An exposed phenylalanine, on a strand that continues into a pair of glycines, marks the site considered here on the lipocalin-like domain-containing protein of Maribacter. Its intended partner is a helical minibinder of 63 residues. Nothing has been measured in a laboratory: every structure and outcome is a computed prediction.

Target sequence: MKLRFLIVLSMLFFACNTDDEPVIADAALEGEWQLLNVVCYCSFEPDTDFSLTKINFDTDRSRVTVIHDGQYSFFREAGEHFYGGQGDRIGFSDDTVYRFEVEGSLLTLTLQDNPEIADDEVTFVFKR

Starting design: NAKPESPEDAEEYRRFLRVMLRMALQHLIAVIENADGSEESEEEIAEALKFYTYLATRLAANQ

A model of the two together, with the target as the first chain:
């Protein structure tokens, strides 16, 4: 009786632990970031103010919210987007993938389109 | 927790899972190609395979 009770209790404990979702990288993304610069082989209008674009990562819900307070929509459309991380990459539902790096108060997101065409790279630099 | 929060989210969530599955496969291939036989590299392969398998299972459950 007592031994079978312990076995049953152990099975309930393991069953509670068997459906853990993998942790999606990265808690370092969490929170609000303000666009600082866009690095590309491109040019911007003289009145461009990158700081009017902000993003907020909600890592518990795997969502990023994009806000544009200016006339330019940098990075992604305003609104809430699913995202998911693997290694140093984050992906979106429209098949867009970025390499990300967080270093202190800086976040860089580099668009990954074709690894053999380096001059197509676009990097969004955010701060907090 | 990337789960959909409404019926409108469900189709976008499936597209998202397909993207994540492709990324997970590409990562798994890269980890295998860079493996040097160390315990660290074998652990990386195991983790990459676990994540790929999880995503494949989630996509199947959300069809």
């Amino acid at each position: 009786m007592k031994l079978r009770f312990l076995i049953v209790l152990s099975m309930l404990f393991f069953a509670c632990n068997t459906d853990d979702e993998p942790v999606i990288a990265d808690a370092a993304l969490e929170g609000e970031w303000q666009l600082l610069n866009v690095v590309c082989y491109c040019s911007f209008e003289p009145d461009t103010d990158f700081s009017l674009t902000k993003i907020n990562f909600d890592t518990d819900r795997s969502r990023v919210t994009v806000i544009h307070d200016g006339q330019y929509s940098f990075f992604r459309e305003a609104g809430e987007h699913f995202y998911g991380g693997q290694g140093d990459r984050i992906g979106f539902s429209d098949d867009t993938v970025y390499r990300f790096e967080v270093e202190g108060s800086l976040l860089t997101l580099t668009l990954q389109d074709n690894p053999e065409i380096a001059d197509d790279e676009v990097t969004f630099v955010f701060k907090r | 927790n990337a789960k959909p929060e409404s019926p409108e989210d469900a189709e976008e969530y499936r597209r998202f899972l397909r993207v994540m599955l492709r990324m997970a496969l590409q990562h798994l291939i890269a980890v295998i190609e860079n493996a040097d036989g160390s315990e660290e590299s074998e652990e990386e392969i195991a983790e990459a395979l676990k994540f790929y398998t999880y995503l494949a299972t989630r996509l199947a459950a959300n069809q």

In the starting complex, the binder's first helix lies across the target's strands, covering Phe82, Gly84 and Gly85. Its N-terminal loop runs beside target Asp60 to Arg63, and its second helix meets target Glu21, Pro22 and Gln86. All changes are in the binder, and each mutant derives from the working design, the best found so far.

The first mutant combines p.Arg22His and p.His27Gln in the first helix, where Arg22 forms a salt bridge with target Asp95 and His27 rests against target Gln86. After these changes, the binder is predicted to lose affinity relative to the starting design. It cannot be placed reliably on the target. Histidine, shorter and mostly neutral, is probably a poor partner for the aspartate, although neither change is tested alone.

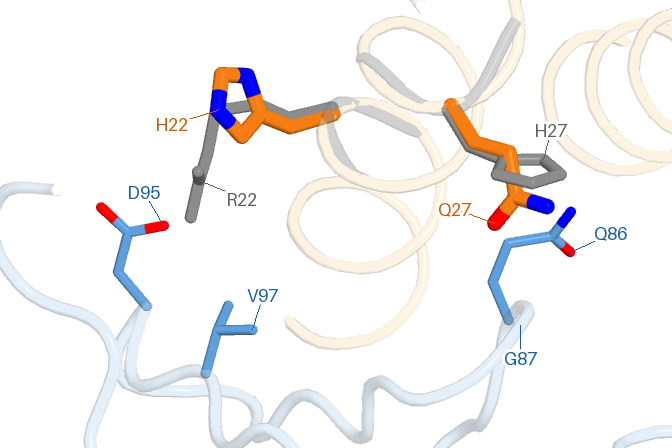
The changes p.Arg22His and p.His27Gln are overlaid on the earlier pose near target Gln86 and Asp95, with old side chains gray, new ones orange and target residues blue. In every panel, a dashed line is a polar contact in that particular model; the text goes by what most predictions agree on, which may be fewer bonds.

The changes p.Glu12Thr and p.Phe16Trp alter the same helix. Glu12 touches target Phe82 and hydrogen-bonds to Ser93, while Phe16 covers target Phe82, Tyr83, Gly84 and Ser93. Set against the working design, the mutant is inferior in computed binding. No dependable pose emerges. Tryptophan may be too bulky here, or threonine too short to reach the serine.

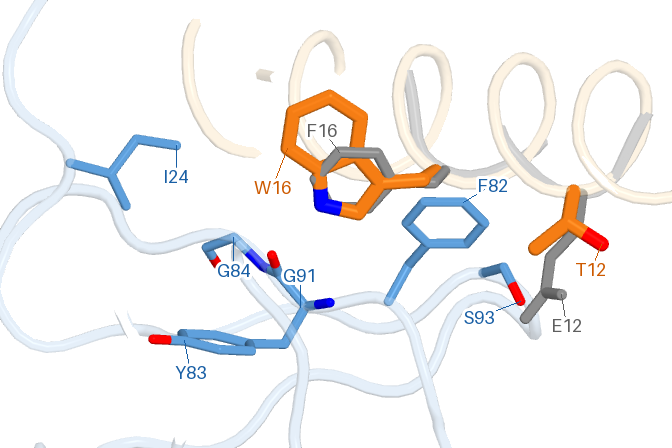
The changes p.Phe16Trp and p.Glu12Thr are overlaid on the earlier pose beside target Phe82, Tyr83, Gly84 and Ser93.

With p.Tyr13Arg, a first-helix ring that leans on target Phe82 gives way to a flexible, charged side chain. As long as this change is included, the binder is expected to underperform the working design. Its position becomes uncertain, suggesting that aromatic packing against the phenylalanine helps to seat the helix.

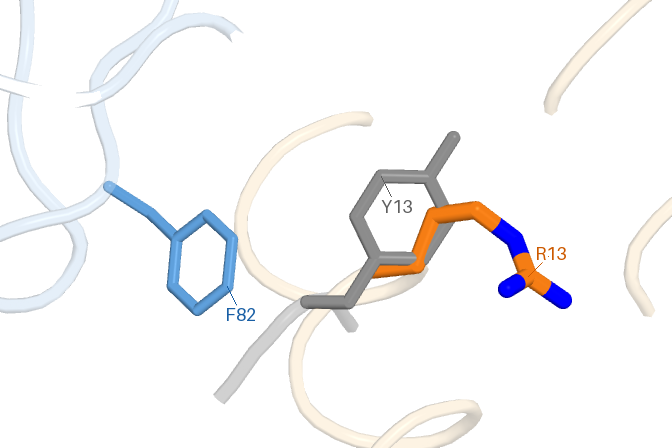
The change p.Tyr13Arg is shown beside target Phe82.

Another mutant pairs p.Ala2Ser with p.Val19Leu. Ala2, in the N-terminal loop, grazes target Arg61, Ser62, Arg63 and Phe82, while Val19, in the first helix, sits against target Ser93 and Asp95. In modelled binding, the pair makes the binder inferior to the working design. The complex is too uncertain to interpret; leucine may crowd a close fit, but serine could equally be responsible.

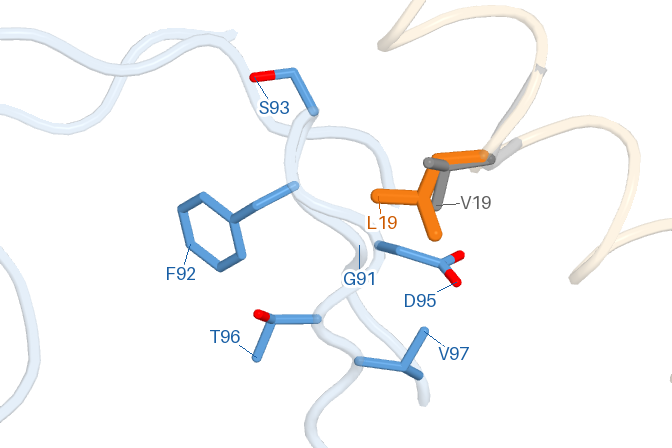
The change p.Val19Leu is overlaid on the earlier pose near target Phe92, Ser93 and Asp95.

The change p.Met20Asn replaces the first-helix methionine that lies over target Gly84 and Gly85. After it, the binder shows a loss in predicted affinity, with no well-defined placement. Glycines leave the strand's backbone exposed, and a long nonpolar side chain probably covers that surface better than a short amide.

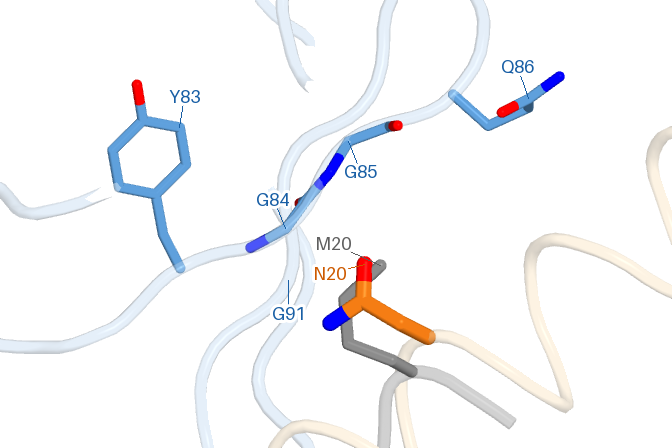
The change p.Met20Asn is shown near target Gly84 and Gly85.

The changes p.Ala2Pro and p.Glu42Ala involve the loop alanine, with its glancing contacts, and a second-helix glutamate that has no persistent target partner. Set against the working design, this mutant is far superior in predicted binding, and both changes are carried forward. Pro2 nestles against target Ile24, Ser62 and Phe82. Binder Asn1 gains hydrogen bonds to target Glu21 and the Pro22 backbone, and binder Phe51 reaches target Ile24. Proline plausibly stiffens the loop while adding nonpolar contact, although a contribution from the helix-favoring Ala42 cannot be excluded.

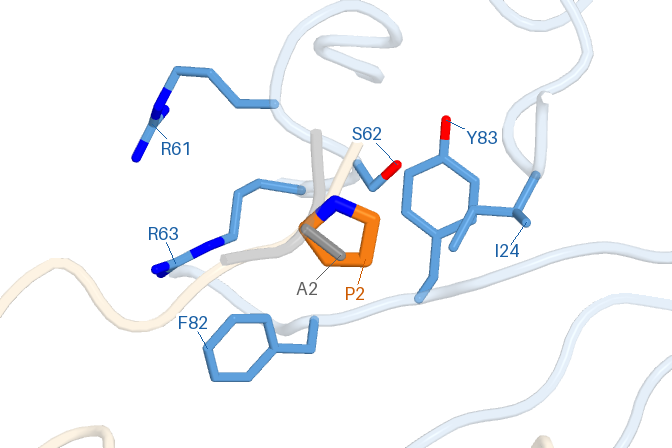
The change p.Ala2Pro is shown among target Ile24, Ser62 and Phe82.

The change p.His27Asn puts a small amide in place of the ring resting on target Gln86. With it included, the binder is expected to outbind the working design, and it is retained. Asn27 hydrogen-bonds to that glutamine, while binder Glu12 loses its hydrogen bond to target Ser93. Amides can both donate and accept hydrogen bonds, which may suit this polar edge of the site.

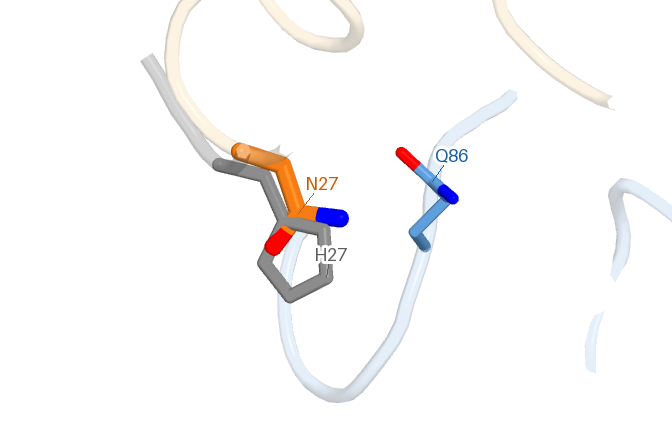
The change p.His27Asn is shown beside target Gln86.

In the second helix, p.Phe51Arg replaces a ring lying against target Pro22, Ile24 and Gln86. In computed binding, it makes the binder far inferior to the working design. Arg51 hydrogen-bonds to target Gln86 and the Gly85 backbone, but the ring's packing is gone. Binder Asn1, Pro2 and Val19 also lose contacts with target Asp60, Ile24 and Phe92, respectively. The added polar bonds apparently cannot offset this wider disturbance.

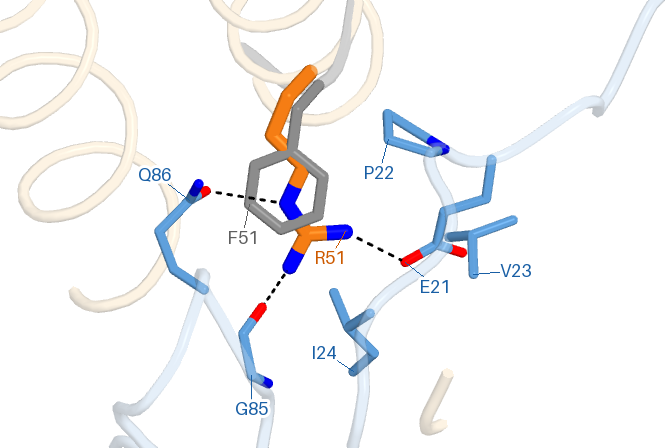
The change p.Phe51Arg is shown near target Pro22, Ile24, Gly85 and Gln86.

The loop changes p.Pro2Tyr and p.Glu5Lys replace the proline lodged against target Ile24, Ser62 and Phe82, and a glutamate that pairs with target Arg61 and touches Arg63. After both, a large loss in affinity is predicted, and no credible pose remains. Tyrosine may free the backbone or crowd the site. Lysine removes a like-charge approach to target Glu80, but may be repelled by the arginines.

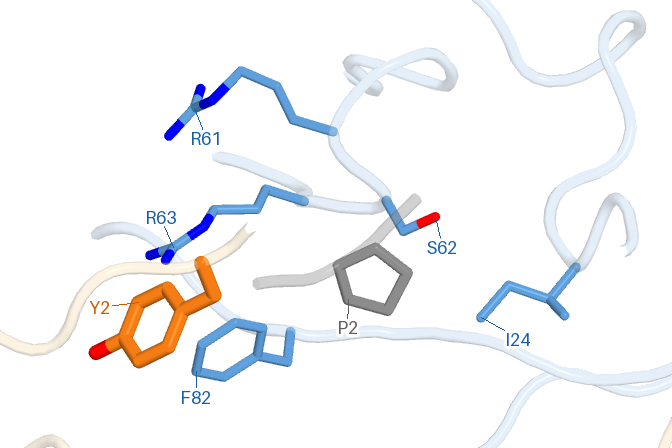
The change p.Pro2Tyr is overlaid on the earlier pose near target Ile24, Ser62 and Phe82.

The change p.Met23Gln affects a first-helix side chain in contact with target Arg89, Gly91 and Val97. Compared with the working design, the mutant is far inferior in modelled binding. Its placement is unresolved. Since glutamine is similar in length to methionine, the likely cost is burying a polar amide against the valine and the strand surface.

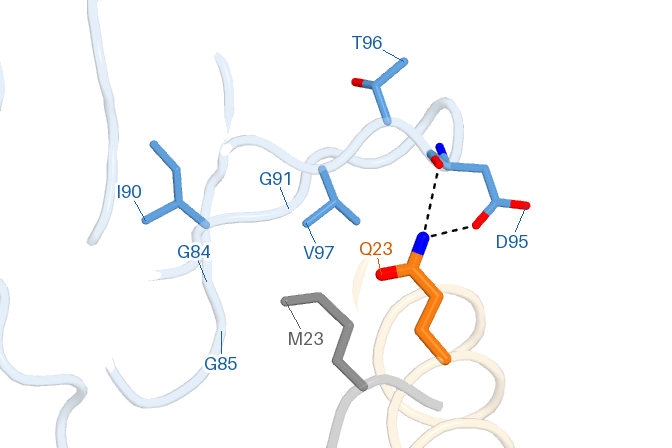
The change p.Met23Gln is shown near target Ile90, Gly91 and Val97.

Next, p.Asn27His is combined with p.Arg58Asn. Asn27 hydrogen-bonds to target Gln86, whereas second-helix Arg58, initially paired with target Glu21, has no stable contact in the working design. With both changes included, the binder is expected to underperform by a wide margin. His27 returns to simple packing on the glutamine, Asn58 finds no partner, and binder Glu12 regains its bond to target Ser93. Undoing the earlier gain at position 27 probably contributes, but the contacts do not explain so large a loss.

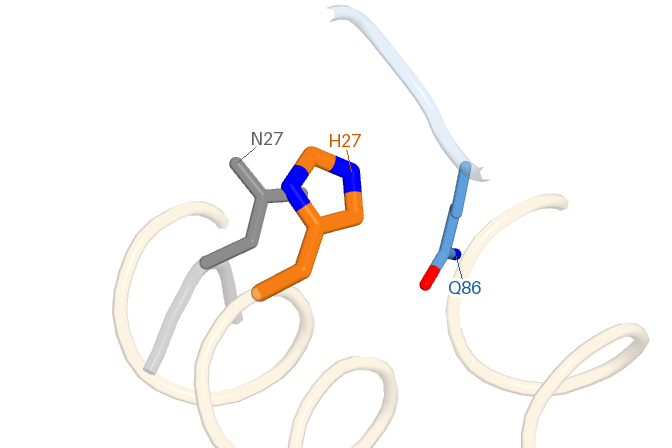
The change p.Asn27His is shown beside target Gln86.

The changes p.Asp9Gln and p.Phe51Leu involve both helices. Asp9 forms a salt bridge with target Arg63 and touches Phe82, while Phe51 covers target Pro22, Ile24 and Gln86. Together the changes make predicted binding far inferior to that of the working design. Gln9 only brushes the target, Leu51 no longer reaches target Ile24, and binder Asn1, Val19 and Met20 also lose contacts. Either the missing charge or the smaller hydrophobic group could be responsible.

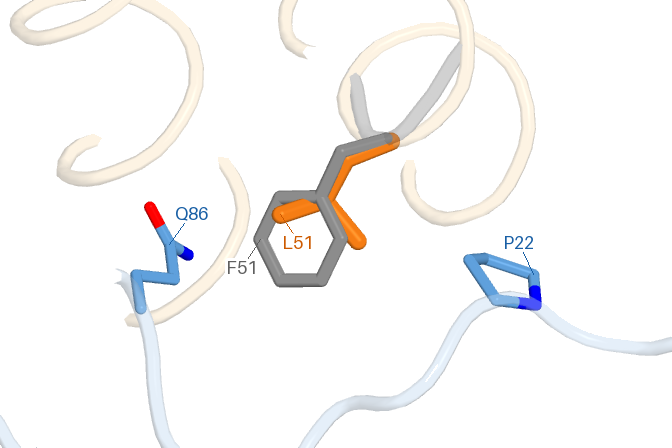
The change p.Phe51Leu is shown near target Pro22 and Gln86, with the old binder overlaid on the new pose.

In the loop, p.Asn1Ser accompanies p.Glu5Lys. Asn1 hydrogen-bonds to target Glu21 and, backbone to backbone, to Asp60; Glu5 pairs with target Arg61. After these changes, computed affinity falls far below that of the working design, and the binder has no settled orientation. Both mutants carrying Lys5 fare poorly, consistent with repulsion by the target's arginines, although neither isolates it.

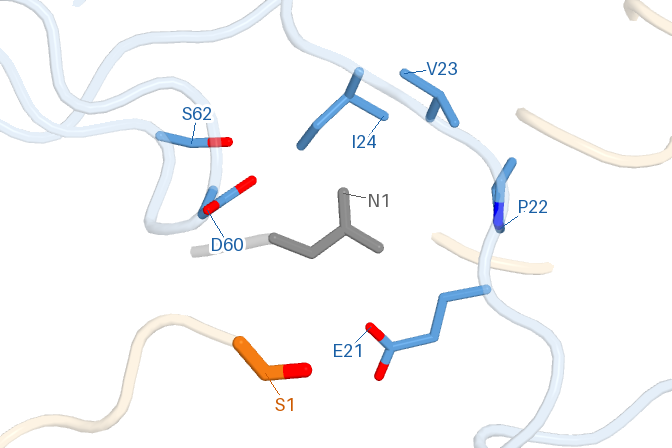
The change p.Asn1Ser is overlaid on the earlier pose near target Glu21, Pro22 and Asp60.

The changes p.Asp9Glu and p.Glu11Asp preserve charge in the first helix, where Asp9 engages target Arg63 and Phe82 and Glu11 has no lasting target contact. Set against the working design, the mutant is superior in predicted binding, and both changes are kept. Glu9 maintains the salt bridge and packing despite approaching target Glu80, Asp11 stays off the interface, and binder Tyr54 recovers a hydrogen bond to target Glu21. The longer acid may reach the arginine more comfortably, but the gain belongs to the pair.

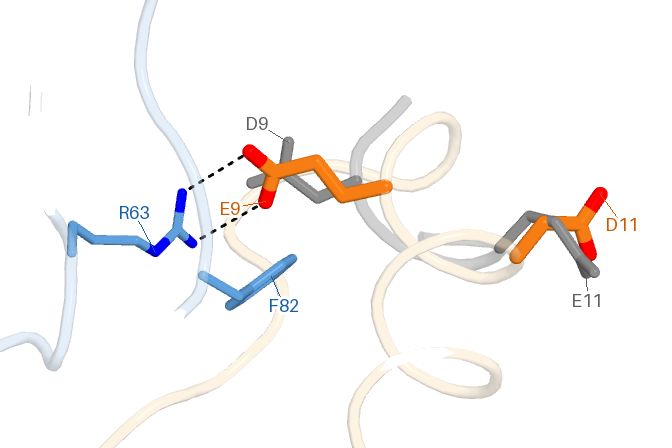
The changes p.Asp9Glu and p.Glu11Asp are shown with target Arg63 and Phe82.

The adjacent loop changes p.Lys3Glu and p.Pro4Gln replace a lysine whose backbone hydrogen-bonds to target Arg63 and a proline that skims target Arg63 and Phe82. As long as both are present, the binder is expected to fall far short of the working design. No trustworthy pose results. Since a backbone bond needs no particular side chain, altered loop shape or charge is a plausible cause.

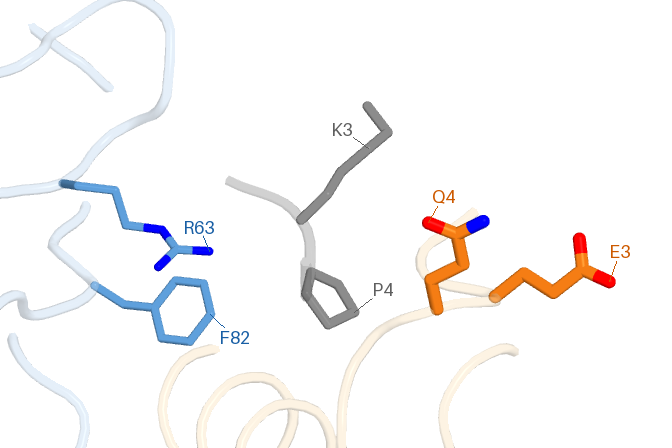
The changes p.Lys3Glu and p.Pro4Gln are overlaid on the earlier pose beside target Arg63 and Phe82.

The change p.Phe51Arg recurs in the updated working design, whose Phe51 still lies on target Pro22, Ile24 and Gln86. It makes modelled binding inferior, by a smaller margin than before. Arg51 now packs against target Pro22 and Ile24 and hydrogen-bonds to the Gly85 backbone, so lost packing on that nonpolar patch cannot explain both outcomes. In both cases binder Asn1 loses its backbone bond to target Asp60 and Pro2 leaves target Ile24, suggesting that arginine unsettles the loop.

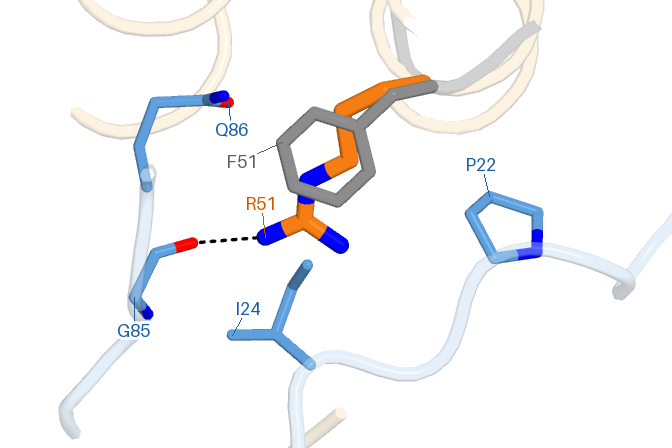
The change p.Phe51Arg is shown near target Pro22, Ile24, Gly85 and Gln86, with the old binder overlaid on the new pose.

The change p.Thr53Ile alters a second-helix residue without sustained target contact. After it, predicted affinity is about level with that of the working design, and the change is not adopted. Ile53 also stays clear of the target, which probably explains the tolerance, although binder Asn1 leaves target Ile24 and Tyr54 loses its hydrogen bond to target Glu21.

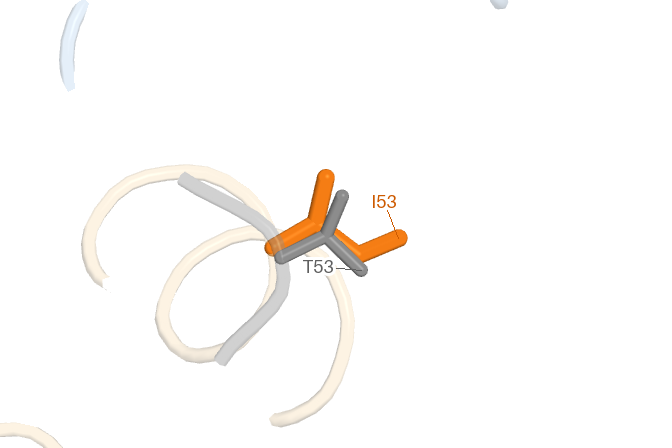
The change p.Thr53Ile is shown, with no target residue near enough to be drawn.

The best design overall therefore carries p.Ala2Pro, p.Asp9Glu, p.Glu11Asp, p.His27Asn and p.Glu42Ala. It is predicted to bind far better than the starting design, with a confidently modelled interface.

Final design: NPKPESPEEADEYRRFLRVMLRMALQNLIAVIENADGSEESAEEIAEALKFYTYLATRLAANQ

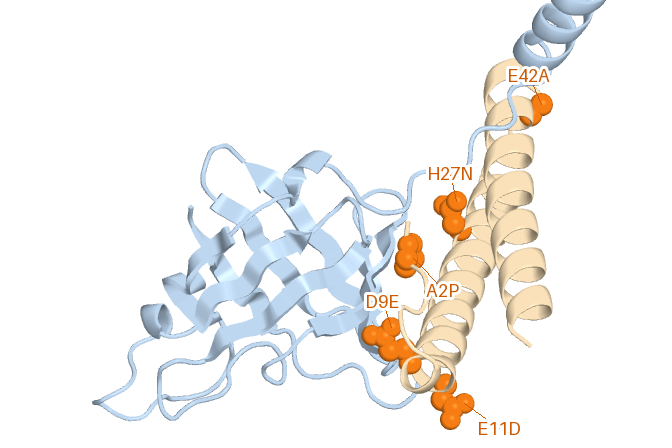
The whole final complex is shown with the target pale blue, the binder pale orange and side chains that differ from the start as orange spheres.

The predictions favor a binder that covers the target's strands with aromatic and nonpolar side chains: Tyr13 and Phe16 around target Phe82, Met20 over target Gly84 and Gly85, and Met23 against target Gly91 and Val97. Beside this core, they favor Pro2 and Phe51 against target Ile24, with the binder's loop backbone bonded to target Asp60 and Arg63. At the rim, the preferred design offers complementary charges, with Glu5 and Glu9 facing the patch formed by target Arg61 and Arg63, Arg22 facing target Asp95, and Arg58 joining Tyr54 at target Glu21. Asparagine is favored over histidine at binder position 27, although in the final complex it rests on target Gln86 without the earlier hydrogen bond.

Single changes argue most directly against arginine at binder positions 13 and 51 and polar amides at 20 and 23. Paired changes suggest, less certainly, avoiding a positive charge at 5, a neutral residue at 9, extra bulk at 16 or 19, and removal of the loop's prolines.